# Designing an antibody Fv against Emticicia CsbD

The target is general stress protein CsbD from Emticicia: MNREQLKEEWKVQKSKLLKKFSVLTEDDLFFREGHKDEMLERLQLILGKNKEELIMVFDAINQKQAKA

Starting Fv, with VH and VL each numbered sequentially: VH: EVQLVESGGGLVQPGGSLRLSCSASGFTFNIHSMHWVRQVPGKGLVWISFTNGYGNTTAYADSVRGRFIISRDNAKNTLYLEMNNLRGEDTAVYYCARDLWGGLDWGQGTLVTVSS VL: DIQLTQSPDSLAVSLGERATINCKSSQSLFRPFLLSDQLNWYQQRPGQPPRLLIHWASERASGVPDRFSGSGFGTDFTLTITSLQAEDVAIYYCQQDYSLPFTFGQGTKLEIK

This is the structural model for those sequences.
């Protein structure tokens, strides 16, 4: 997957997160290249979840979409 | 500035016990999983233990399971490794490591020597 | 457990030249929800702790010079150092944080020729 494909796929992932968690905004999910970890840490603080809990949430979201 | 400072290393006889501490500062400690990684002098890096941000889930490498206990005190921003029934093969520099979603952030390490 | 194999075990490269280090994983390290390979590279200078150079297979960590770059996908990864400098003498490790136990490559010793 190339850089442009990754950017488009991230837009899909953002949409899923924004629908799932009403507390999140577009700005919460923004990151500059190389700073994705800072965005993920911010997400942990906003949602009150540790890393392992977020991985489970993300896996579940992607698994349900793949089946539908 | 992010800092991880290990302490508690030293010389111990086989069968002995030692407790390592890692003092953390410069970041929100309780949202980061923490790890211990060791390195025998002149050898490679070997992961040995993990605990999640709450401290309620842990994991261990087979070589230390049942002998080592990882724990954390989020009120003190401190990670611990209780090492029991130490063996010669446990001689290593022990690193405290902060889990970043992409990679590990390392302390300076503390040397544990297990020798008669 | 996920095995990581580095090649070569050691190499000597002239100042100003290019060094290439490879890391091969026993399984894919790509995590779909992260849209990234969970493969990291560390530099360890003598007497120092490891320093994160590259994470997400290809992203430089903060403060790392742009002469360091990472590439690869799935199971095959490469660290490239251009314009080699004396301070780049170190042991380099790849590491996966895809699943526990985290595992490291055996290390690659880089020397100046």

All structures and binding effects described here are predicted by computation, not measured.

## Round 1: VH H32->N and N52->R

The calculation disfavors VH H32->N with N52->R. In the starting design, H32 (CDR-H1) rests against target E41, while N52 (CDR-H2) grazes target N50 and E52. Arginine might seem suited to these acidic surroundings, but the variant has no reliable pose to show what either mutation does.

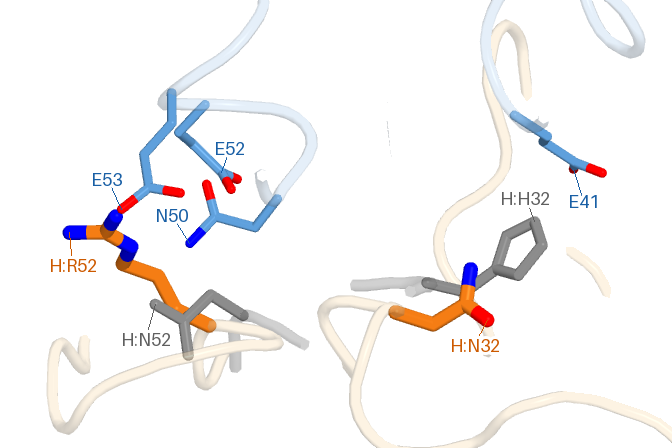
VH H32->N and N52->R near target E41, N50, E52 and E53, with old side chains gray, new ones orange and target residues blue. Dashes in these pictures mark polar contacts in a single prediction; only those that persist from model to model count as bonds in the text.

## Round 2: VH W101->L and VL P32->T

VH W101->L with VL P32->T is strongly disfavored. W101, in CDR-H3, lies against target L40, Q44, K51, L54 and I55 and hydrogen-bonds to Q44, whereas P32, in CDR-L1, only brushes target N62. The variant cannot be placed with confidence. Losing the indole is the likelier cause, though the mutations are not separated here.

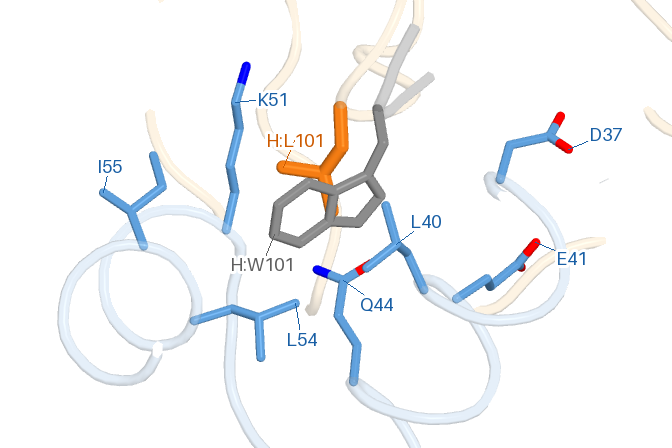
VH W101->L beside target L40, Q44, K51, L54 and I55.

## Round 3: VH R98->N and W101->V

Combining VH R98->N with W101->V is heavily disfavored. No dependable pose emerges. Valine has neither the reach of tryptophan nor its hydrogen-bond donor. R98 makes no stable target contact, although it could help to shape CDR-H3.

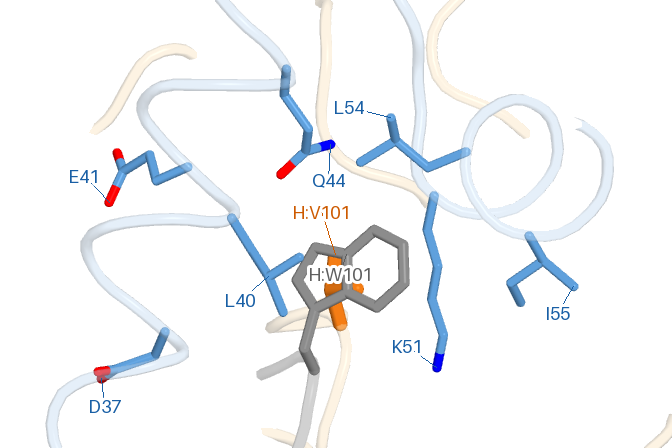
VH W101->V beside target L40, Q44, K51, L54 and I55.

## Round 4: VH W101->K and VL L35->Y

The calculation strongly disfavors VH W101->K with VL L35->Y. Lysine would bring a positive charge to a largely nonpolar patch beside target K51. Tyrosine replaces a CDR-L1 leucine that nestles against target L6, E9 and W10. Either could be harmful, and the pose is too uncertain to decide.

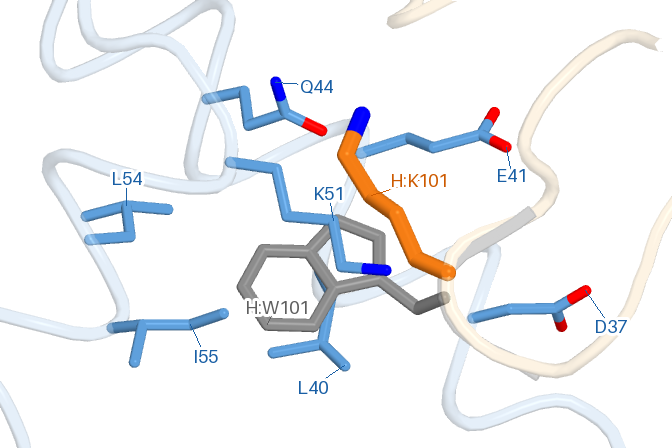
VH W101->K, laid onto the baseline pose, near target L40, Q44, K51 and I55.

## Round 5: VL F33->G

VL F33->G is favored by the calculation and becomes the baseline. The phenylalanine packs against target I55 and F58; glycine gives up that packing and forms a backbone hydrogen bond to target Q13. Meanwhile, VL L34 gains contact with target F58, and VL L35 with Q13. Removing the ring probably lets CDR-L1 settle more closely, so a side chain that makes contacts can still hold its neighbors back.

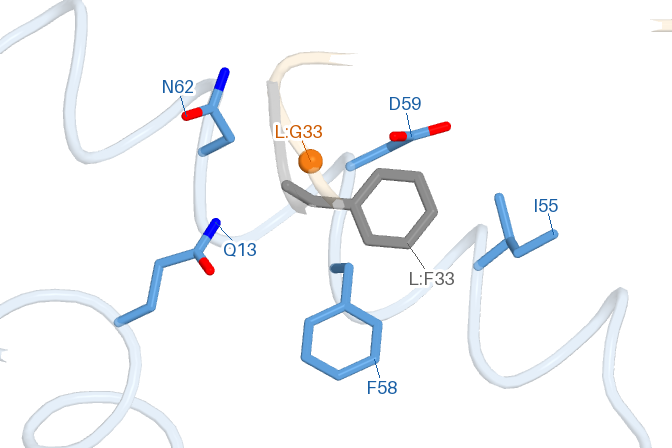
VL F33->G near target Q13, I55 and F58.

## Round 6: VH W101->L and VL G33->W

VH W101->L with VL G33->W is disfavored by a wide margin. The pair removes the indole, which in this baseline also touches target D37, and adds bulk where glycine bonds to target Q13. Without a trustworthy pose, the loss cannot be divided between them.

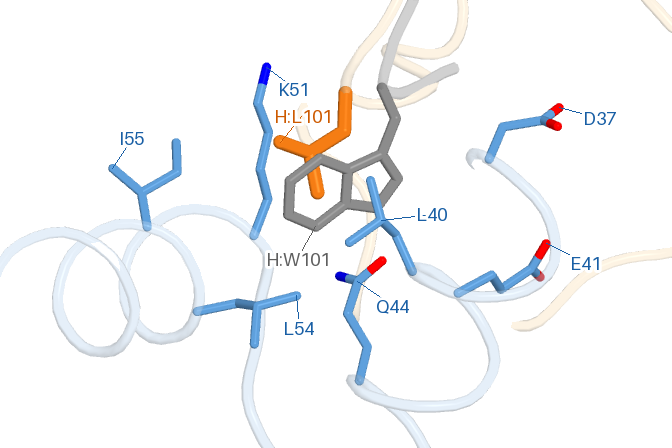
VH W101->L near target D37, L40, Q44, K51 and I55.

## Round 7: VH N52->I and VL L35->Y

The calculation disfavors VH N52->I with VL L35->Y. I52 packs on target N50, while nearby VH Y54 shifts toward target G48, K49 and N50 and loses its hold on E53. VL Y35 hydrogen-bonds to target Q13, N62 and the E9 backbone, but abandons the leucine's packing on L6 and W10. The new polar contacts apparently fail to repay these losses.

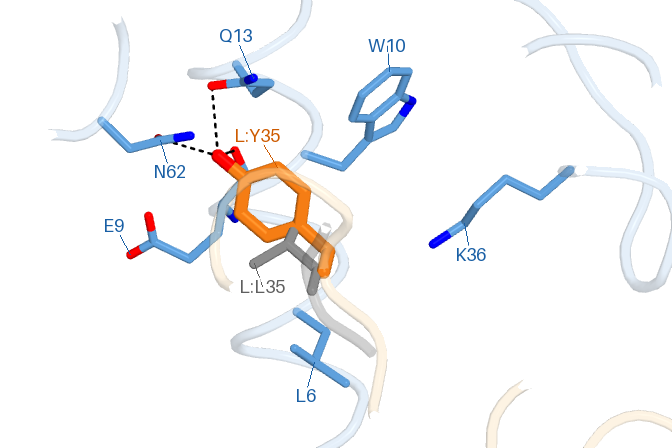
VL L35->Y among target L6, E9, W10, Q13 and N62.

## Round 8: VH W101->L

On its own, VH W101->L is strongly disfavored. The model no longer finds a convincing pose, and this time the tryptophan is the only change. Leucine is hydrophobic too, so the site seems to need more than that: probably a broad ring spanning the target helices that carry L40 and L54, with a donor for Q44.

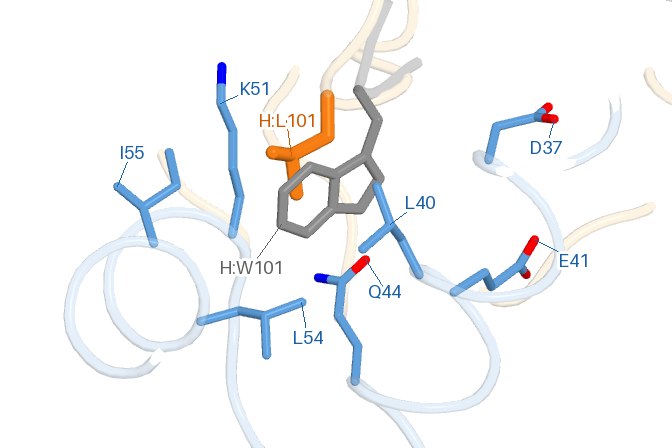
VH W101->L facing target L40, Q44, K51, L54 and I55.

## Round 9: VH H32->N and VL L34->W

Pairing VH H32->N with VL L34->W is sharply disfavored. N32 retains only a glancing contact with target E41. W34 keeps the backbone hydrogen bond to target K36 but leaves F58 for K7, F31 and K36, and VL L35 loses target L6, E9 and W10. The large ring probably pushes its neighbor off that patch, though the VH mutation may contribute.

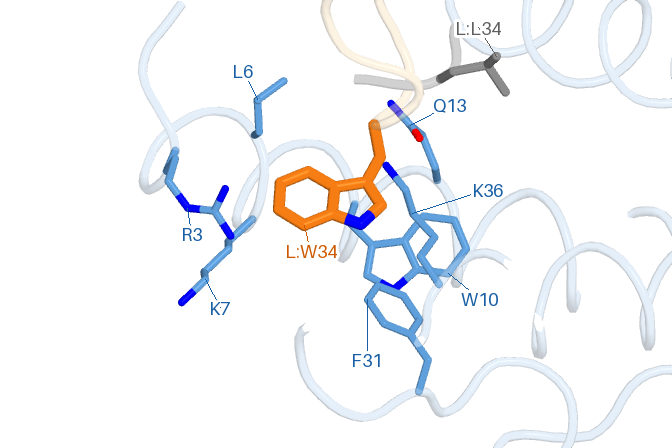
VL L34->W near target L6, K7, W10, F31 and K36.

## Round 10: VL L34->F and L35->I

The calculation heavily disfavors VL L34->F with L35->I. F34 preserves the backbone bond to target K36 but loses F58. I35 keeps target L6 while losing E9, W10 and Q13, and VL W56 parts from target D37. Both mutations conserve hydrophobicity, which suggests that side-chain shape matters here.

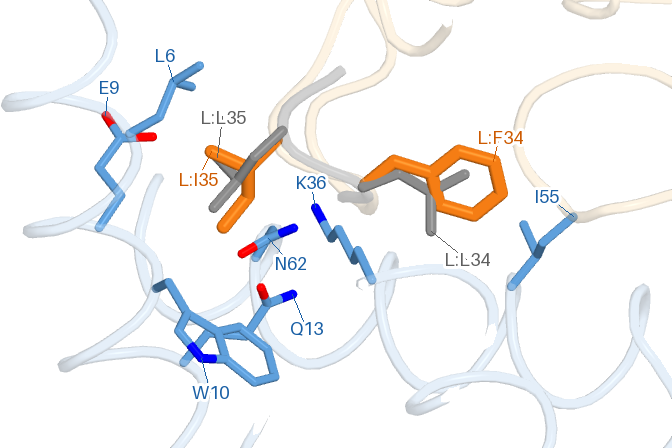
VL L34->F and L35->I near target L6, E9, W10, Q13 and K36.

## Round 11: VL G33->R and E59->W

VL G33->R with E59->W is disfavored. R33 keeps the backbone bond to target Q13, packs on I55, F58 and D59, and forms a salt bridge with D59. In CDR-L2, W59 covers target E33 and G34. However, VL R31 loses its own bridge to D59, VL L34 loses F58, and VH S33 loses its hydrogen bond to target E52. The arginine seems largely to take over contacts that its neighbors already supply.

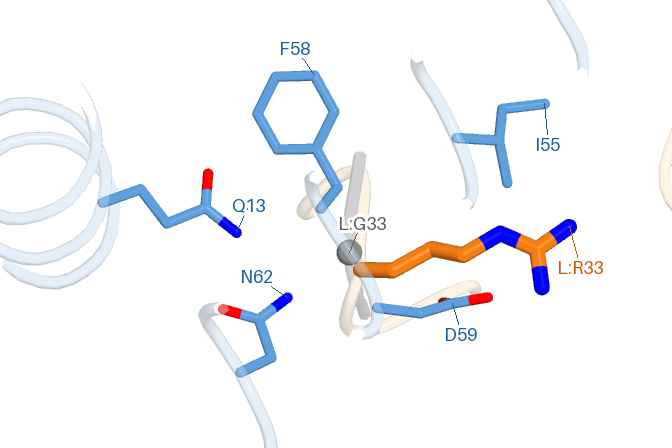
VL G33->R near target Q13, I55, F58 and D59.

## Round 12: VL P32->T and L34->K

VL P32->T with L34->K is strongly disfavored by the calculation. Its pose is unresolved. P32 only skims target Q13 and N62, but L34 packs on target F58 and bonds through its backbone to K36. A lysine there plausibly suits neither the aromatic ring nor the nearby positive charge; losing proline may also loosen the loop.

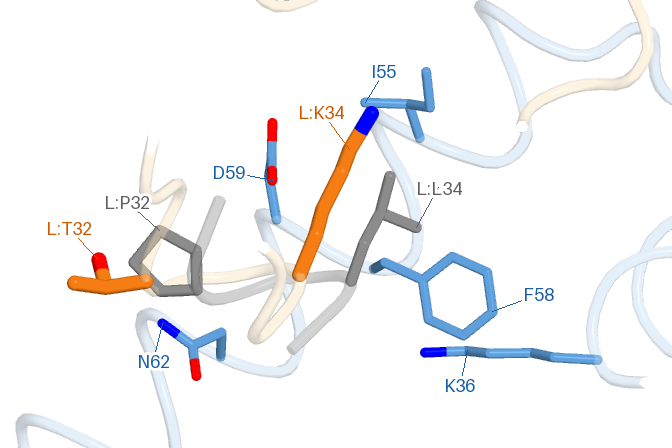
VL P32->T and L34->K, laid onto the baseline pose, near target K36, F58 and N62.

## Round 13: VH T28->Q and W101->F

The calculation disfavors VH T28->Q with W101->F. Like the threonine, Q28 in CDR-H1 hardly reaches target L45. F101 retains packing on target L40, Q44, K51, L54 and I55, but loses D37 and the hydrogen bond to Q44. Elsewhere, VH H32 gains a hydrogen bond to target E41 and VL H55 meets D37. The penalty is milder than with leucine, valine or lysine, suggesting that a smaller aromatic ring partly replaces the indole.

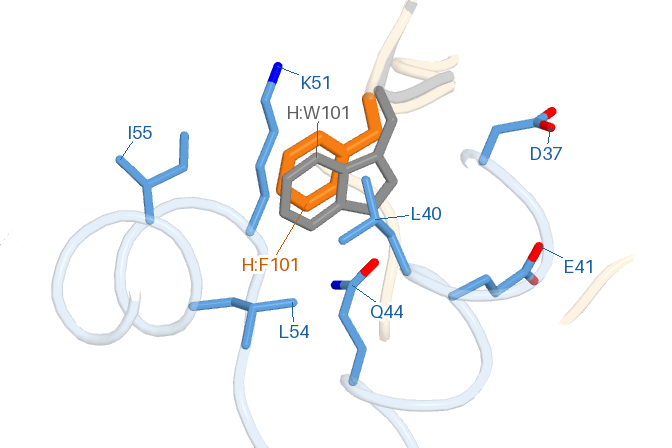
VH W101->F against target L40, Q44, K51, L54 and I55.

## Round 14: VL G33->F and E59->T

VL G33->F with E59->T is disfavored. The restored phenylalanine packs on target I55 and F58, and its backbone bonds to K36 instead of Q13. T59 rests on target G34, which the glutamate only grazes. VL R31 loses target D59, L34 loses F58 and L35 loses Q13. This undoes the gains of round 5, pointing to the ring as the likely cause.

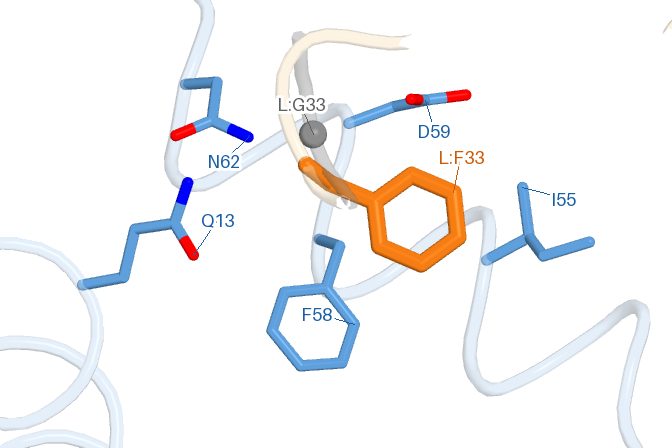
VL G33->F near target Q13, I55, F58 and D59.

## Round 15: VL P32->R and E59->T

The calculation favors VL P32->R with E59->T, and both enter the baseline. Where proline makes only faint contact, R32 forms a salt bridge with target E9, bonds through its backbone to Q13 and packs on N62. T59 meets target G34 and removes a negative charge near target E33. VL L34 gains target I55, while VL W56 loses D37. Better charge matching is a plausible explanation, but neither mutation is tested alone.

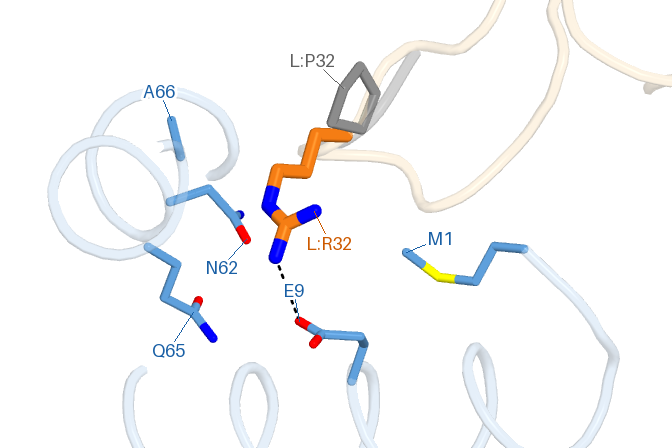
VL P32->R near target E9, N62 and Q65.

## Round 16: VH F50->Y and VL R32->S

VH F50->Y with VL R32->S is essentially neutral in the calculation, so the baseline stays. In CDR-H2, Y50 keeps the packing on target E52 and adds a hydrogen bond to it. S32 gives up the arginine's contacts for a backbone bond to target N62, and VL L34 loses target F58. A gain may offset a loss, or both effects may be small.

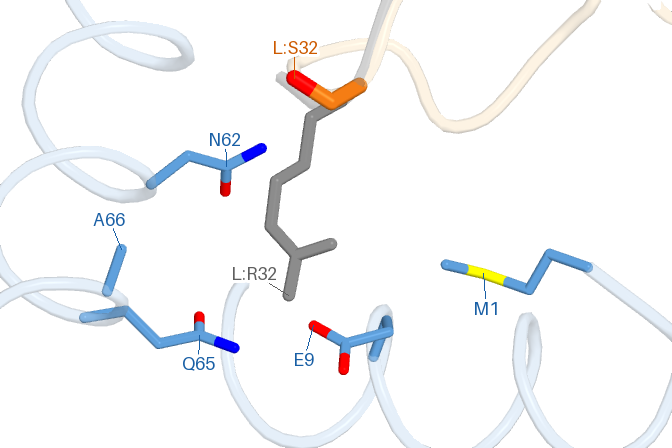
VL R32->S near target E9, N62 and Q65.

## Round 17: VL L34->S and W56->Q

A large penalty follows VL L34->S with W56->Q: the pair is strongly disfavored and yields no credible pose. In the baseline, L34 packs on target I55 and F58, and W56, in CDR-L2, on target K36 and L40. Smaller polar side chains probably cannot cover these surfaces, though their separate costs are unknown.

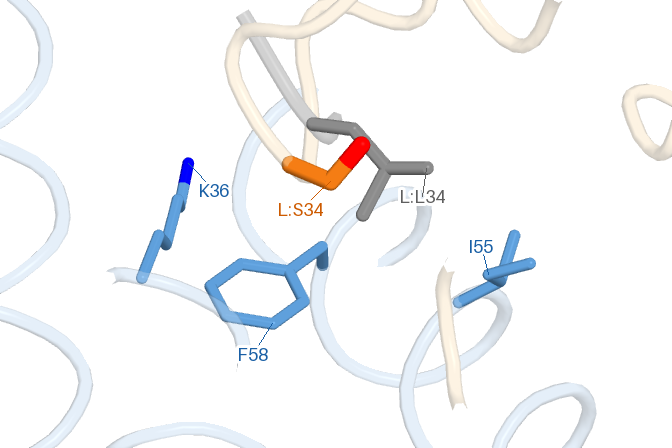
VL L34->S near target K36, I55 and F58.

## Round 18: VH G53->S and Y54->R

VH G53->S with Y54->R is favored by the calculation, and both CDR-H2 mutations are kept. S53 lightly touches target N50, where glycine has no lasting contact. R54 preserves the tyrosine's hydrogen bond to the target G48 backbone and trades packing on N50 and E53, and a hydrogen bond to E53, for a salt bridge with E53. That charge pairing may explain the gain, although serine could also stiffen the loop.

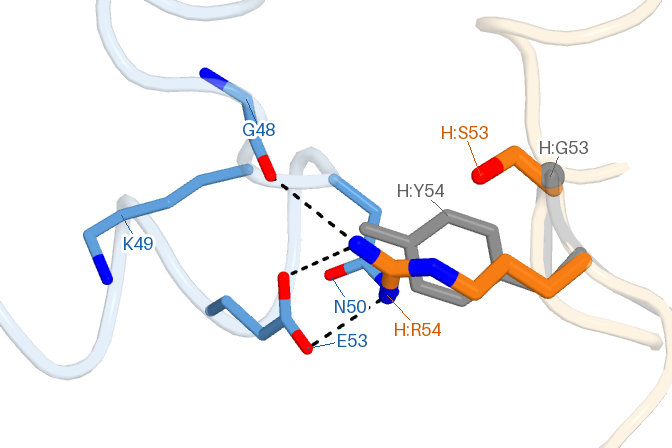
VH G53->S and Y54->R beside target G48, K49, N50 and E53.

## The resulting design

The best design carries VH G53->S and Y54->R together with VL P32->R, F33->G and E59->T. The calculation strongly favors it over the start, with moderate confidence in the modelled interface.

Final sequence: VH: EVQLVESGGGLVQPGGSLRLSCSASGFTFNIHSMHWVRQVPGKGLVWISFTNSRGNTTAYADSVRGRFIISRDNAKNTLYLEMNNLRGEDTAVYYCARDLWGGLDWGQGTLVTVSS VL: DIQLTQSPDSLAVSLGERATINCKSSQSLFRRGLLSDQLNWYQQRPGQPPRLLIHWASTRASGVPDRFSGSGFGTDFTLTITSLQAEDVAIYYCQQDYSLPFTFGQGTKLEIK

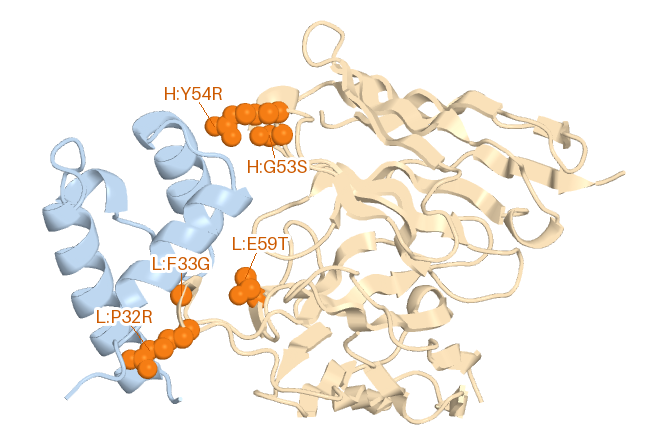
The final complex, with the target pale blue, the Fv pale orange and side chains that differ from the start as orange spheres.

## What this target wants from a binder

The predictions favor tryptophan at VH 101, covering target L40, K51, L54 and I55 and hydrogen-bonding to Q44. They also favor leucines at VL 34, against target I55 and F58, and at VL 35, against L6, E9, W10 and Q13. Glycine at VL 33 appears to give these leucines room. The evidence is most direct for VH 101 and VL 33, where mutations are tested singly.

Around this core, the favored design pairs opposite charges: VH R54 with target E53, VH D99 with K51, VL R31 with D59 and VL R32 with E9, although VL 32 accepts serine alongside VH Y50. VH S33 and an aromatic ring at VH 50 meet target E52, VL W56 covers L40, and a neutral threonine at VL 59 sits by G34.

The predictions argue against shrinking VH W101, putting bulk at VL 33, or replacing either VL leucine, even with another hydrophobic residue. A new contact seems to help only when it leaves the neighboring ones largely in place.